Substitutions in an antibody Fv against a DUF6894 protein

The target was a DUF6894 domain-containing protein from Methylobacterium: MPRYFFDVHDGGPEFDDTGTELAGPDESYAKARSLLPDIAREEIPRNGDHRTFTVLVKDENGQPVYSATLTYAGIRLQR

The starting Fv, numbered sequentially along each chain, was: VH: QVQLVQSGAEVKKPGASVKVSCKAFGYMALITKIHWVRQAPGQGLEWVGWINMDDGGTNYAQKFQGRVTMTRDTSISTAYMELSRLRSDDTAVYYCARNMFYKKRLDIWGQGTMVTVSS VL: DIQMTQSPSSVSASVGDRVTIACRASESINNYLNWYQQRPGKAPQLLIYAASSLESGVPSRFSGSGSGTDFTLTINSLQPEDFATYYCQQGYTLRVTFGGGTKLEIK

Predicted structure:
Amino acid sequence: MPRYFFDVHDGGPEFDDTGTELAGPDESYAKARSLLPDIAREEIPRNGDHRTFTVLVKDENGQPVYSATLTYAGIRLQR
Amino acid sequence: QVQLVQSGAEVKKPGASVKVSCKAFGYMALITKIHWVRQAPGQGLEWVGWINMDDGGTNYAQKFQGRVTMTRDTSISTAYMELSRLRSDDTAVYYCARNMFYKKRLDIWGQGTMVTVSS
Amino acid sequence: DIQMTQSPSSVSASVGDRVTIACRASESINNYLNWYQQRPGKAPQLLIYAASSLESGVPSRFSGSGSGTDFTLTINSLQPEDFATYYCQQGYTLRVTFGGGTKLEIK
């Protein structure tokens, strides 16, 4: 099965050096889409009003095949 | 916040086996590895191995290869470490700790499980 | 496996002092070096990751530096609660290794 790598950018890159065997590119897109909400759920409560998370999916040749970004922006409305 | 809660203290005789559990409370969908780290009384930290919670893959320190088995039950967010053929120098506190799949650090630790091996 | 060597093995210092702890890797680990604080009777806690980044909630008197093989943890203006043992750990390879630890005694 092809192997896909899911790098995460959250202030700086975190490289996936293990990878995951998946049936093809569609499964890699689905995994990236499931990872972003889970990363946000873990990180946003800990780390204030502004966060941006990017998952970059690469194939086993290092070629990017998918990129997805989630941005959280909270605005304090009291003085 | 995620918490790791470990099973209680164990007292075992030489030659026996012990199985320690590490249950995750809170949101844990992205836990990719649970590490086991032990600390003998008065000594430093010694890495035992990790289990990938997603696919069940393991990596063990050479010293423990053949004596340790790590498993998980994803339905209850629990990792297990079983150490067999115990001897007195296996007496230690056994910690579980996690890294999220994209983080190369152990950011959450369990409270530790004391395993005492005595005759 | 990558060997991690900490020095000194113990240090005594007074409140308000600046303390420096060294960690050396047997081969380059880029910046994949973490520091943990362990208070007596407690589990270790992540203090610094990626050589110099402070974990959330860690006081700014803690700082880390270094890359490659040589790394330093510095505590500025030592406080009574900093009495603990400190461990470095490489996160570069899949097989984790820890330093031997540095016990910080405050008297």

The structures and the effect of every substitution were computed predictions, not measurements.

Step 1 made heavy-chain p.Met100Leu in CDR-H3, where methionine had rested against target Glu42. The variant ranked better than the start and became the current lead. Leucine kept that contact, while heavy-chain Tyr102 shifted its packing from target Glu14 to Glu43 and heavy-chain Asp107 lost its salt bridge to target Arg46. The less flexible leucine may have steadied the loop.

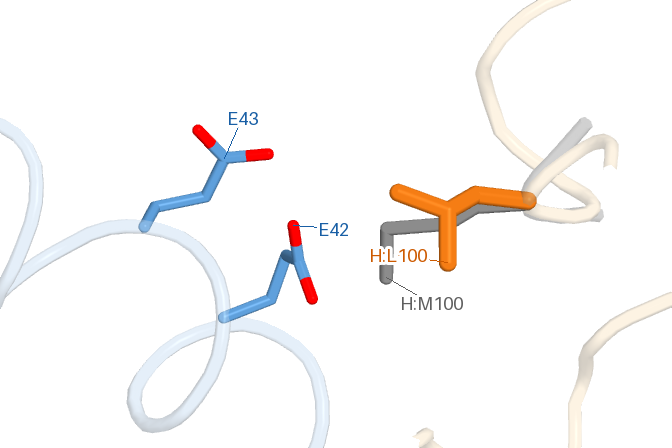
Heavy-chain p.Met100Leu is shown with the old side chain gray, the new one orange, and target Glu42 and Glu43 blue. These views use one predicted model apiece and draw its polar contacts as dashes; the text counts only contacts that most of the models share.

Step 2 paired heavy-chain p.Asp54Ile in CDR-H2 with p.Tyr102His in CDR-H3. The aspartate had formed a salt bridge with target Lys31, and the tyrosine had touched target Val8, Ile39 and Glu43, hydrogen bonding to the last. This pair ranked worse than the current lead. Isoleucine made no lasting contact, and histidine only grazed target Glu14 and Phe15. Either loss could have been responsible.

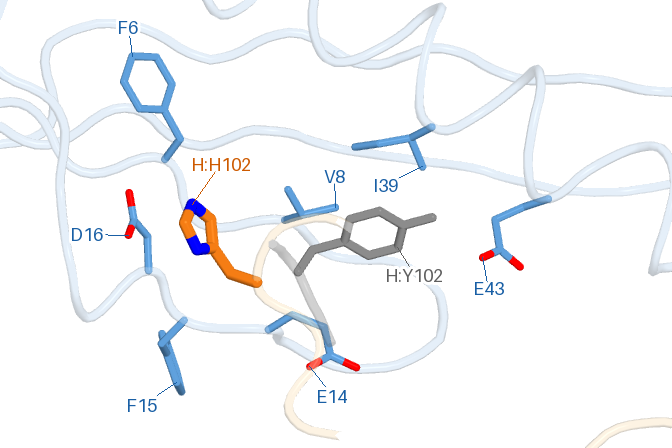
Heavy-chain p.Tyr102His is shown with target Val8, Glu14, Phe15, Ile39 and Glu43.

Step 3 combined heavy-chain p.Tyr27Gln in CDR-H1 and p.Arg98Tyr in CDR-H3. The original tyrosine had hydrogen bonded to target Asp38 and leaned on Arg41, while the arginine had formed a salt bridge with target Glu42. The result ranked worse. Glutamine touched and hydrogen bonded to target Arg41, but the new tyrosine found no steady partner. The missing charge pair was a plausible cause, though not isolated here.

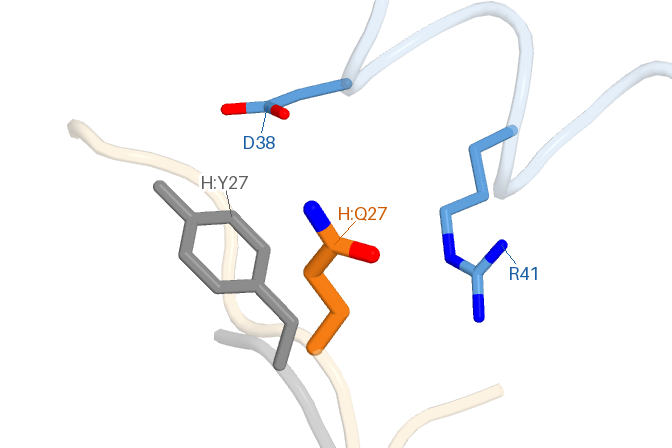
Heavy-chain p.Tyr27Gln is shown near target Asp38 and Arg41, with the old binder overlaid on the new pose.

In step 4, heavy-chain p.Tyr102Pro replaced the ring that lay against target Val8, Ile39 and Glu43. It ranked far worse. Proline reached only Val8, and neighboring heavy-chain Lys103 switched its salt bridge from target Glu43 to Asp10. Proline lacked the reach and hydroxyl of tyrosine, and probably also constrained the loop backbone.

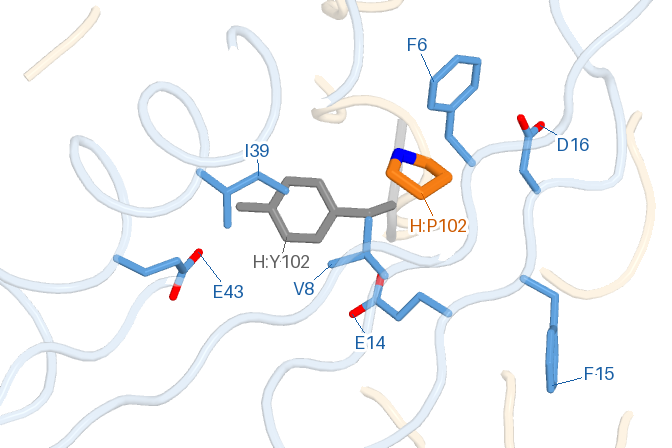
Heavy-chain p.Tyr102Pro is shown with target Val8, Ile39 and Glu43.

Step 5 tried heavy-chain p.Tyr102Asn at the same contact with target Val8, Ile39 and Glu43. The design ranked worse than the current lead. Asparagine hydrogen bonded to the backbone of target Phe6 and Glu14 and lay along Glu14, Phe15 and Asp16, while heavy-chain Lys103 again left target Glu43. The new polar contacts apparently could not replace those of the aromatic ring.

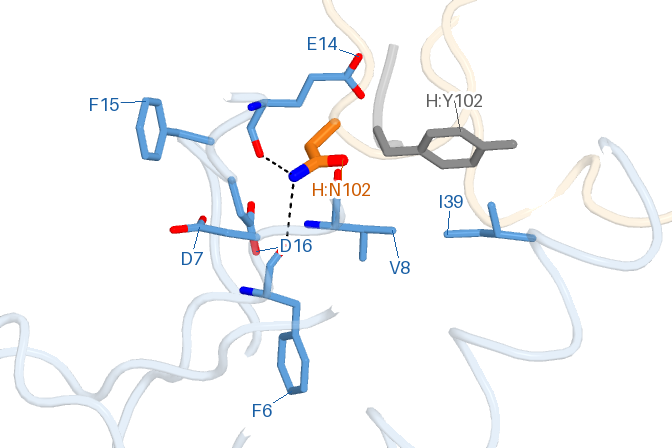
Heavy-chain p.Tyr102Asn is shown with target Phe6, Glu14, Phe15 and Asp16.

Step 6 joined heavy-chain p.Lys33Asn in CDR-H1 with p.Tyr102Lys. The original lysine had just brushed target Thr18, and the tyrosine had spanned target Val8, Ile39 and Glu43. This combination ranked far worse. The antibody could not be placed reliably on the target, so no contacts could explain the result.

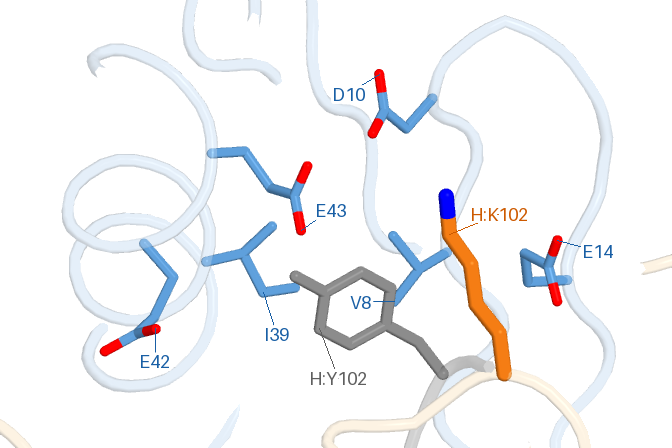
Heavy-chain p.Tyr102Lys is shown with target Val8, Ile39 and Glu43.

Step 7 altered the same residues, one near target Thr18 and the other against Val8, Ile39 and Glu43, through heavy-chain p.Lys33Ser and p.Tyr102Leu. It ranked worse. Serine had no stable contact, leucine settled against target Val8, Glu14 and Asp16, and heavy-chain Lys103 traded target Glu43 for Asp10 and Glu14. Hydrophobicity alone seemed insufficient at position 102, although the serine may have contributed.

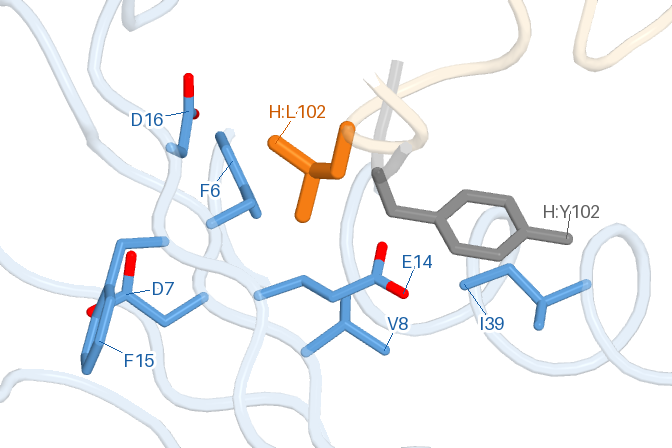
Heavy-chain p.Tyr102Leu is shown with target Val8, Glu14 and Asp16.

Step 8 made heavy-chain p.Met28Gly in CDR-H1, removing a side chain with no consistent target contact. The variant ranked better and became the current lead, retaining heavy-chain Leu100. Glycine only skimmed target Asp38, but its neighbors rearranged: heavy-chain Leu30 met target Ser34, heavy-chain Ile31 moved from target Leu35 to Asp38, and heavy-chain Tyr27 released target Asp38 and Arg41. The backbone freedom of glycine may have let the loop sit more comfortably on this helix.

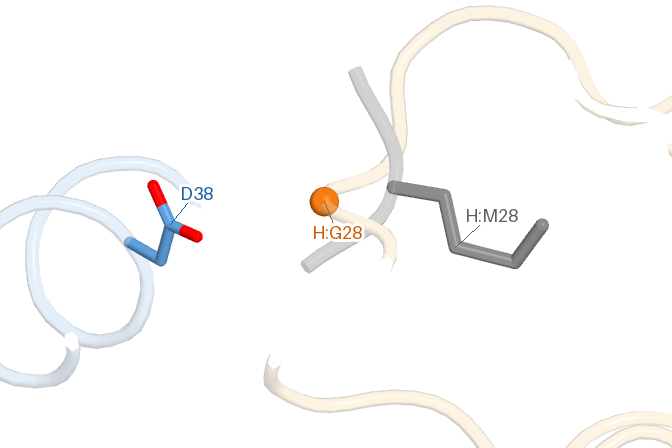
Heavy-chain p.Met28Gly is shown near target Asp38, with the old binder overlaid on the new pose.

Step 9 combined heavy-chain p.Phe101Tyr in CDR-H3 with light-chain p.Val96Trp in CDR-L3. Phenylalanine had nestled against target Phe6, Val8 and Leu35, whereas valine had no steady target partner. Ranking better, this design became the current lead with both substitutions. Tyrosine lay against target Phe6, Asp16 and Leu35 and hydrogen bonded to the Phe6 backbone, while heavy-chain Lys104 gained packing against target Asp17. Adding a hydrogen bond while keeping the ring was a likely benefit, but the tryptophan, which made no lasting target contact, could have helped indirectly.

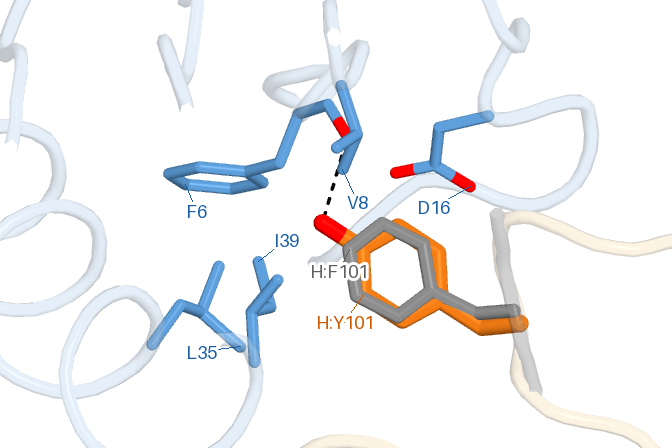
Heavy-chain p.Phe101Tyr is shown with target Phe6, Val8, Asp16 and Leu35.

Step 10 introduced heavy-chain p.Leu30Arg and p.Leu100Pro, whose leucines had touched target Ser34 and Glu42, respectively. The pair ranked far worse than the current lead. Arginine lay against target Asp38, and proline lost hold of Glu42. Lost packing or a distorted CDR-H3 could have explained the drop.

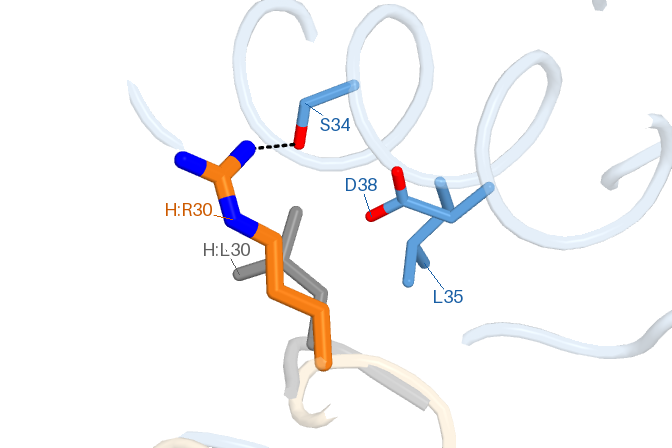
Heavy-chain p.Leu30Arg is shown with target Ser34, Leu35 and Asp38.

Step 11 made heavy-chain p.Tyr102Leu and p.Lys103Met. Both old residues had engaged target Glu43, by a hydrogen bond and a salt bridge, and the tyrosine had also covered Val8 and Ile39. The variant ranked far worse. No dependable pose emerged, so blaming the removal of these polar groups remained a chemical inference.

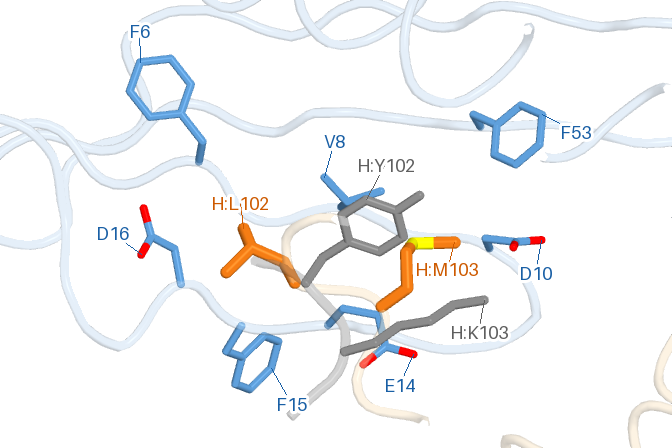
Heavy-chain p.Tyr102Leu and p.Lys103Met are shown with target Val8, Asp10 and Glu14.

In step 12, heavy-chain p.Arg98Gln changed the residue that had formed a salt bridge with target Glu42. This substitution alone ranked far worse. Glutamine made no stable target contact, and heavy-chain Leu30 slipped off target Ser34. The position appeared to need a long, positively charged side chain to reach the acidic helix.

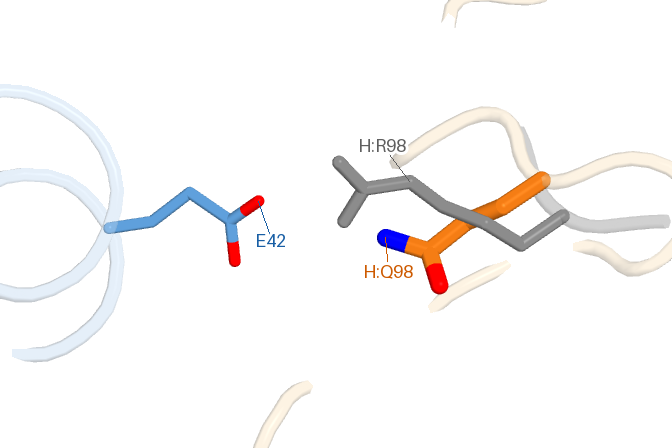
Heavy-chain p.Arg98Gln is shown with target Glu42.

Step 13 paired heavy-chain p.Ala29Asn in CDR-H1 with p.Trp50Asn in CDR-H2. Alanine had no regular target contact, and tryptophan had only grazed target Thr18. Together they ranked far worse. Neither asparagine engaged the target, and heavy-chain Lys104 lost its packing against target Asp17. These small contact changes did not explain so large a drop.

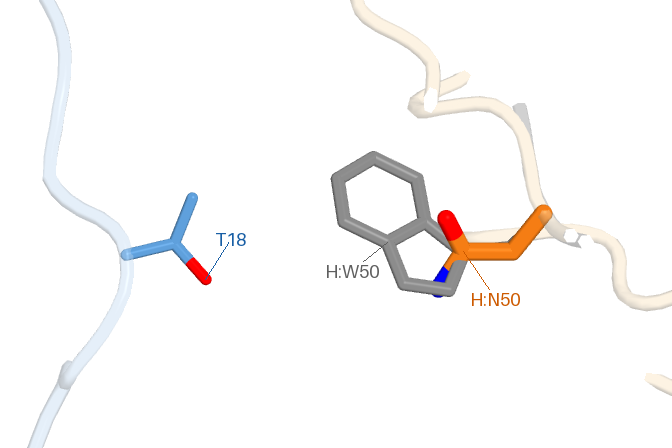
Heavy-chain p.Trp50Asn is shown with target Thr18.

Step 14 made heavy-chain p.Arg98His and p.Arg105Lys in CDR-H3. The first arginine had paired with target Glu42, and the second had lightly touched target Glu14. The design ranked far worse, and its pose was too uncertain to interpret. A short, mostly neutral histidine at position 98 fitted the lesson of step 12, but the two effects were not separated.

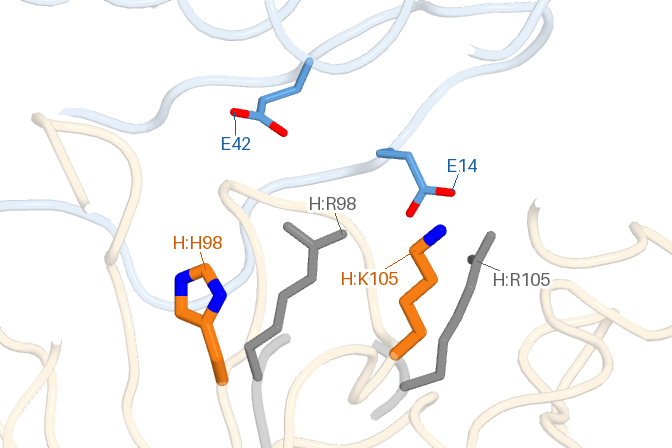
Heavy-chain p.Arg98His and p.Arg105Lys are shown with target Glu14 and Glu42.

Step 15 applied heavy-chain p.Tyr102Asn to the current lead, in which tyrosine still contacted target Val8, Ile39 and Glu43. This time it ranked far worse. Asparagine hydrogen bonded to the backbone of target Glu14 and lay against Glu14 and Phe15. The pose shifted, and the hydrogen bonds from heavy-chain Lys33 and Tyr101 to target Thr18 and Phe6 disappeared, suggesting that the old ring had helped position the whole antibody.

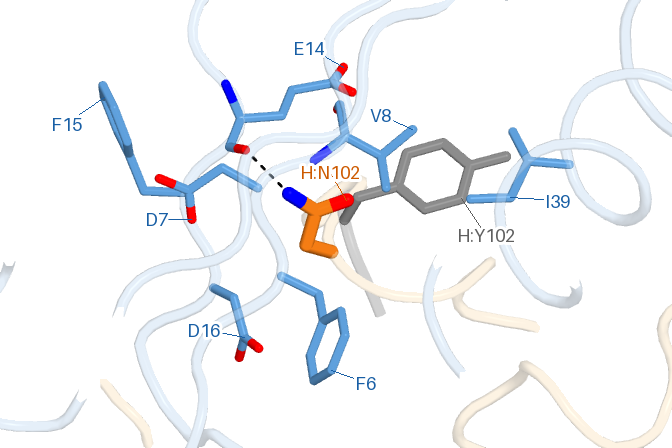
Heavy-chain p.Tyr102Asn is shown with target Phe6, Val8, Glu14 and Phe15.

Step 16 combined heavy-chain p.Leu30Val and p.Trp50Leu, at residues that had rested on target Ser34 and brushed target Thr18. It ranked far worse than the current lead. Valine scarcely reached target Asp38, the new leucine had no steady contact, and heavy-chain Lys104 stopped packing against target Asp17. With step 13, this hinted that the bulky tryptophan supported the binding loops, although it was never changed alone.

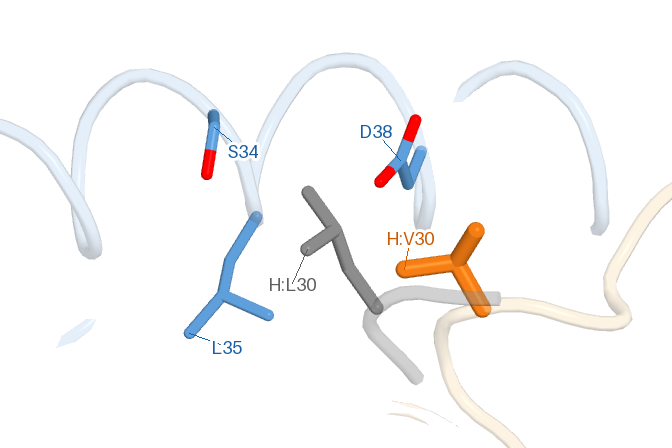
Heavy-chain p.Leu30Val is shown with target Ser34, Leu35 and Asp38.

Step 17 made heavy-chain p.Lys33Gly, where lysine now hydrogen bonded to Thr18 in a target loop. The result ranked far worse. Glycine offered no replacement contact, though heavy-chain Lys104 and Arg105 gained salt bridges to target Asp17 and Glu14. The lost hydrogen bond, or a looser backbone, probably outweighed those gains.

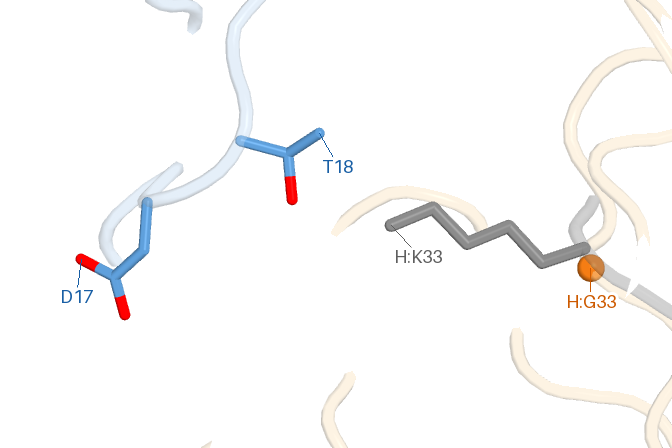
Heavy-chain p.Lys33Gly is shown with target Asp17 and Thr18.

In step 18, heavy-chain p.Tyr101Met replaced the residue that touched target Phe6, Asp16 and Leu35 and hydrogen bonded to the Phe6 backbone. The variant ranked far worse. Methionine held none of these contacts, suggesting that this site between strand and helix suited a rigid aromatic ring more than a flexible chain.

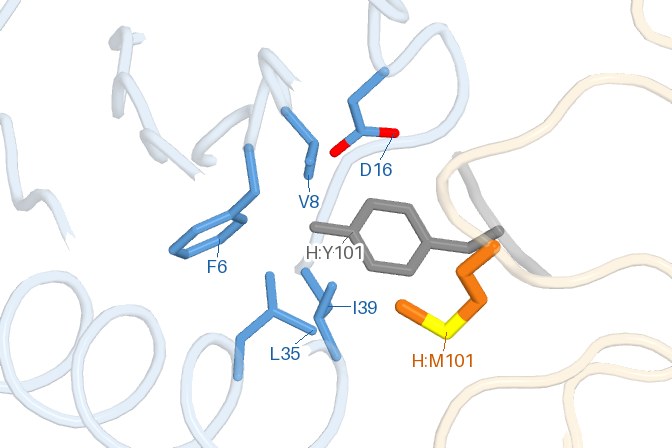
Heavy-chain p.Tyr101Met is shown with target Phe6, Asp16 and Leu35.

The best design overall came from step 9 and carried heavy-chain p.Met28Gly, p.Met100Leu and p.Phe101Tyr with light-chain p.Val96Trp. It ranked far better than the start and had a confidently predicted interface. Its sequence was: VH: QVQLVQSGAEVKKPGASVKVSCKAFGYGALITKIHWVRQAPGQGLEWVGWINMDDGGTNYAQKFQGRVTMTRDTSISTAYMELSRLRSDDTAVYYCARNLYYKKRLDIWGQGTMVTVSS VL: DIQMTQSPSSVSASVGDRVTIACRASESINNYLNWYQQRPGKAPQLLIYAASSLESGVPSRFSGSGSGTDFTLTINSLQPEDFATYYCQQGYTLRWTFGGGTKLEIK

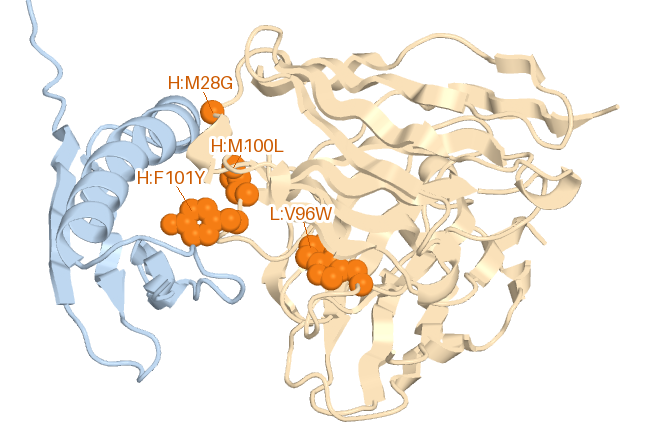
The final complex is shown with the target pale blue, the binder pale orange, and side chains differing from the start as orange spheres.

The predictions favored an interface carried by CDR-H3. Heavy-chain Tyr101 supplied an aromatic ring against target Phe6 and Leu35, and heavy-chain Tyr102 another against target Val8 and Ile39, each also hydrogen bonding. Positive heavy-chain Arg98 and Lys103 met target Glu42 and Glu43, with heavy-chain Leu100 packed alongside. Around this core, the favored design had a flexible heavy-chain Gly28, hydrophobic Leu30 and Ile31 against the target helix, and heavy-chain Lys33, Asp54 and Lys104 making polar contacts with target Thr18, Lys31 and the Phe15 backbone, respectively.

The predictions argued against nonaromatic residues at heavy-chain 101 and 102, neutralizing heavy-chain Arg98, or stripping the side chain from heavy-chain Lys33. On the less direct evidence of paired substitutions, they also disfavored shrinking heavy-chain Trp50.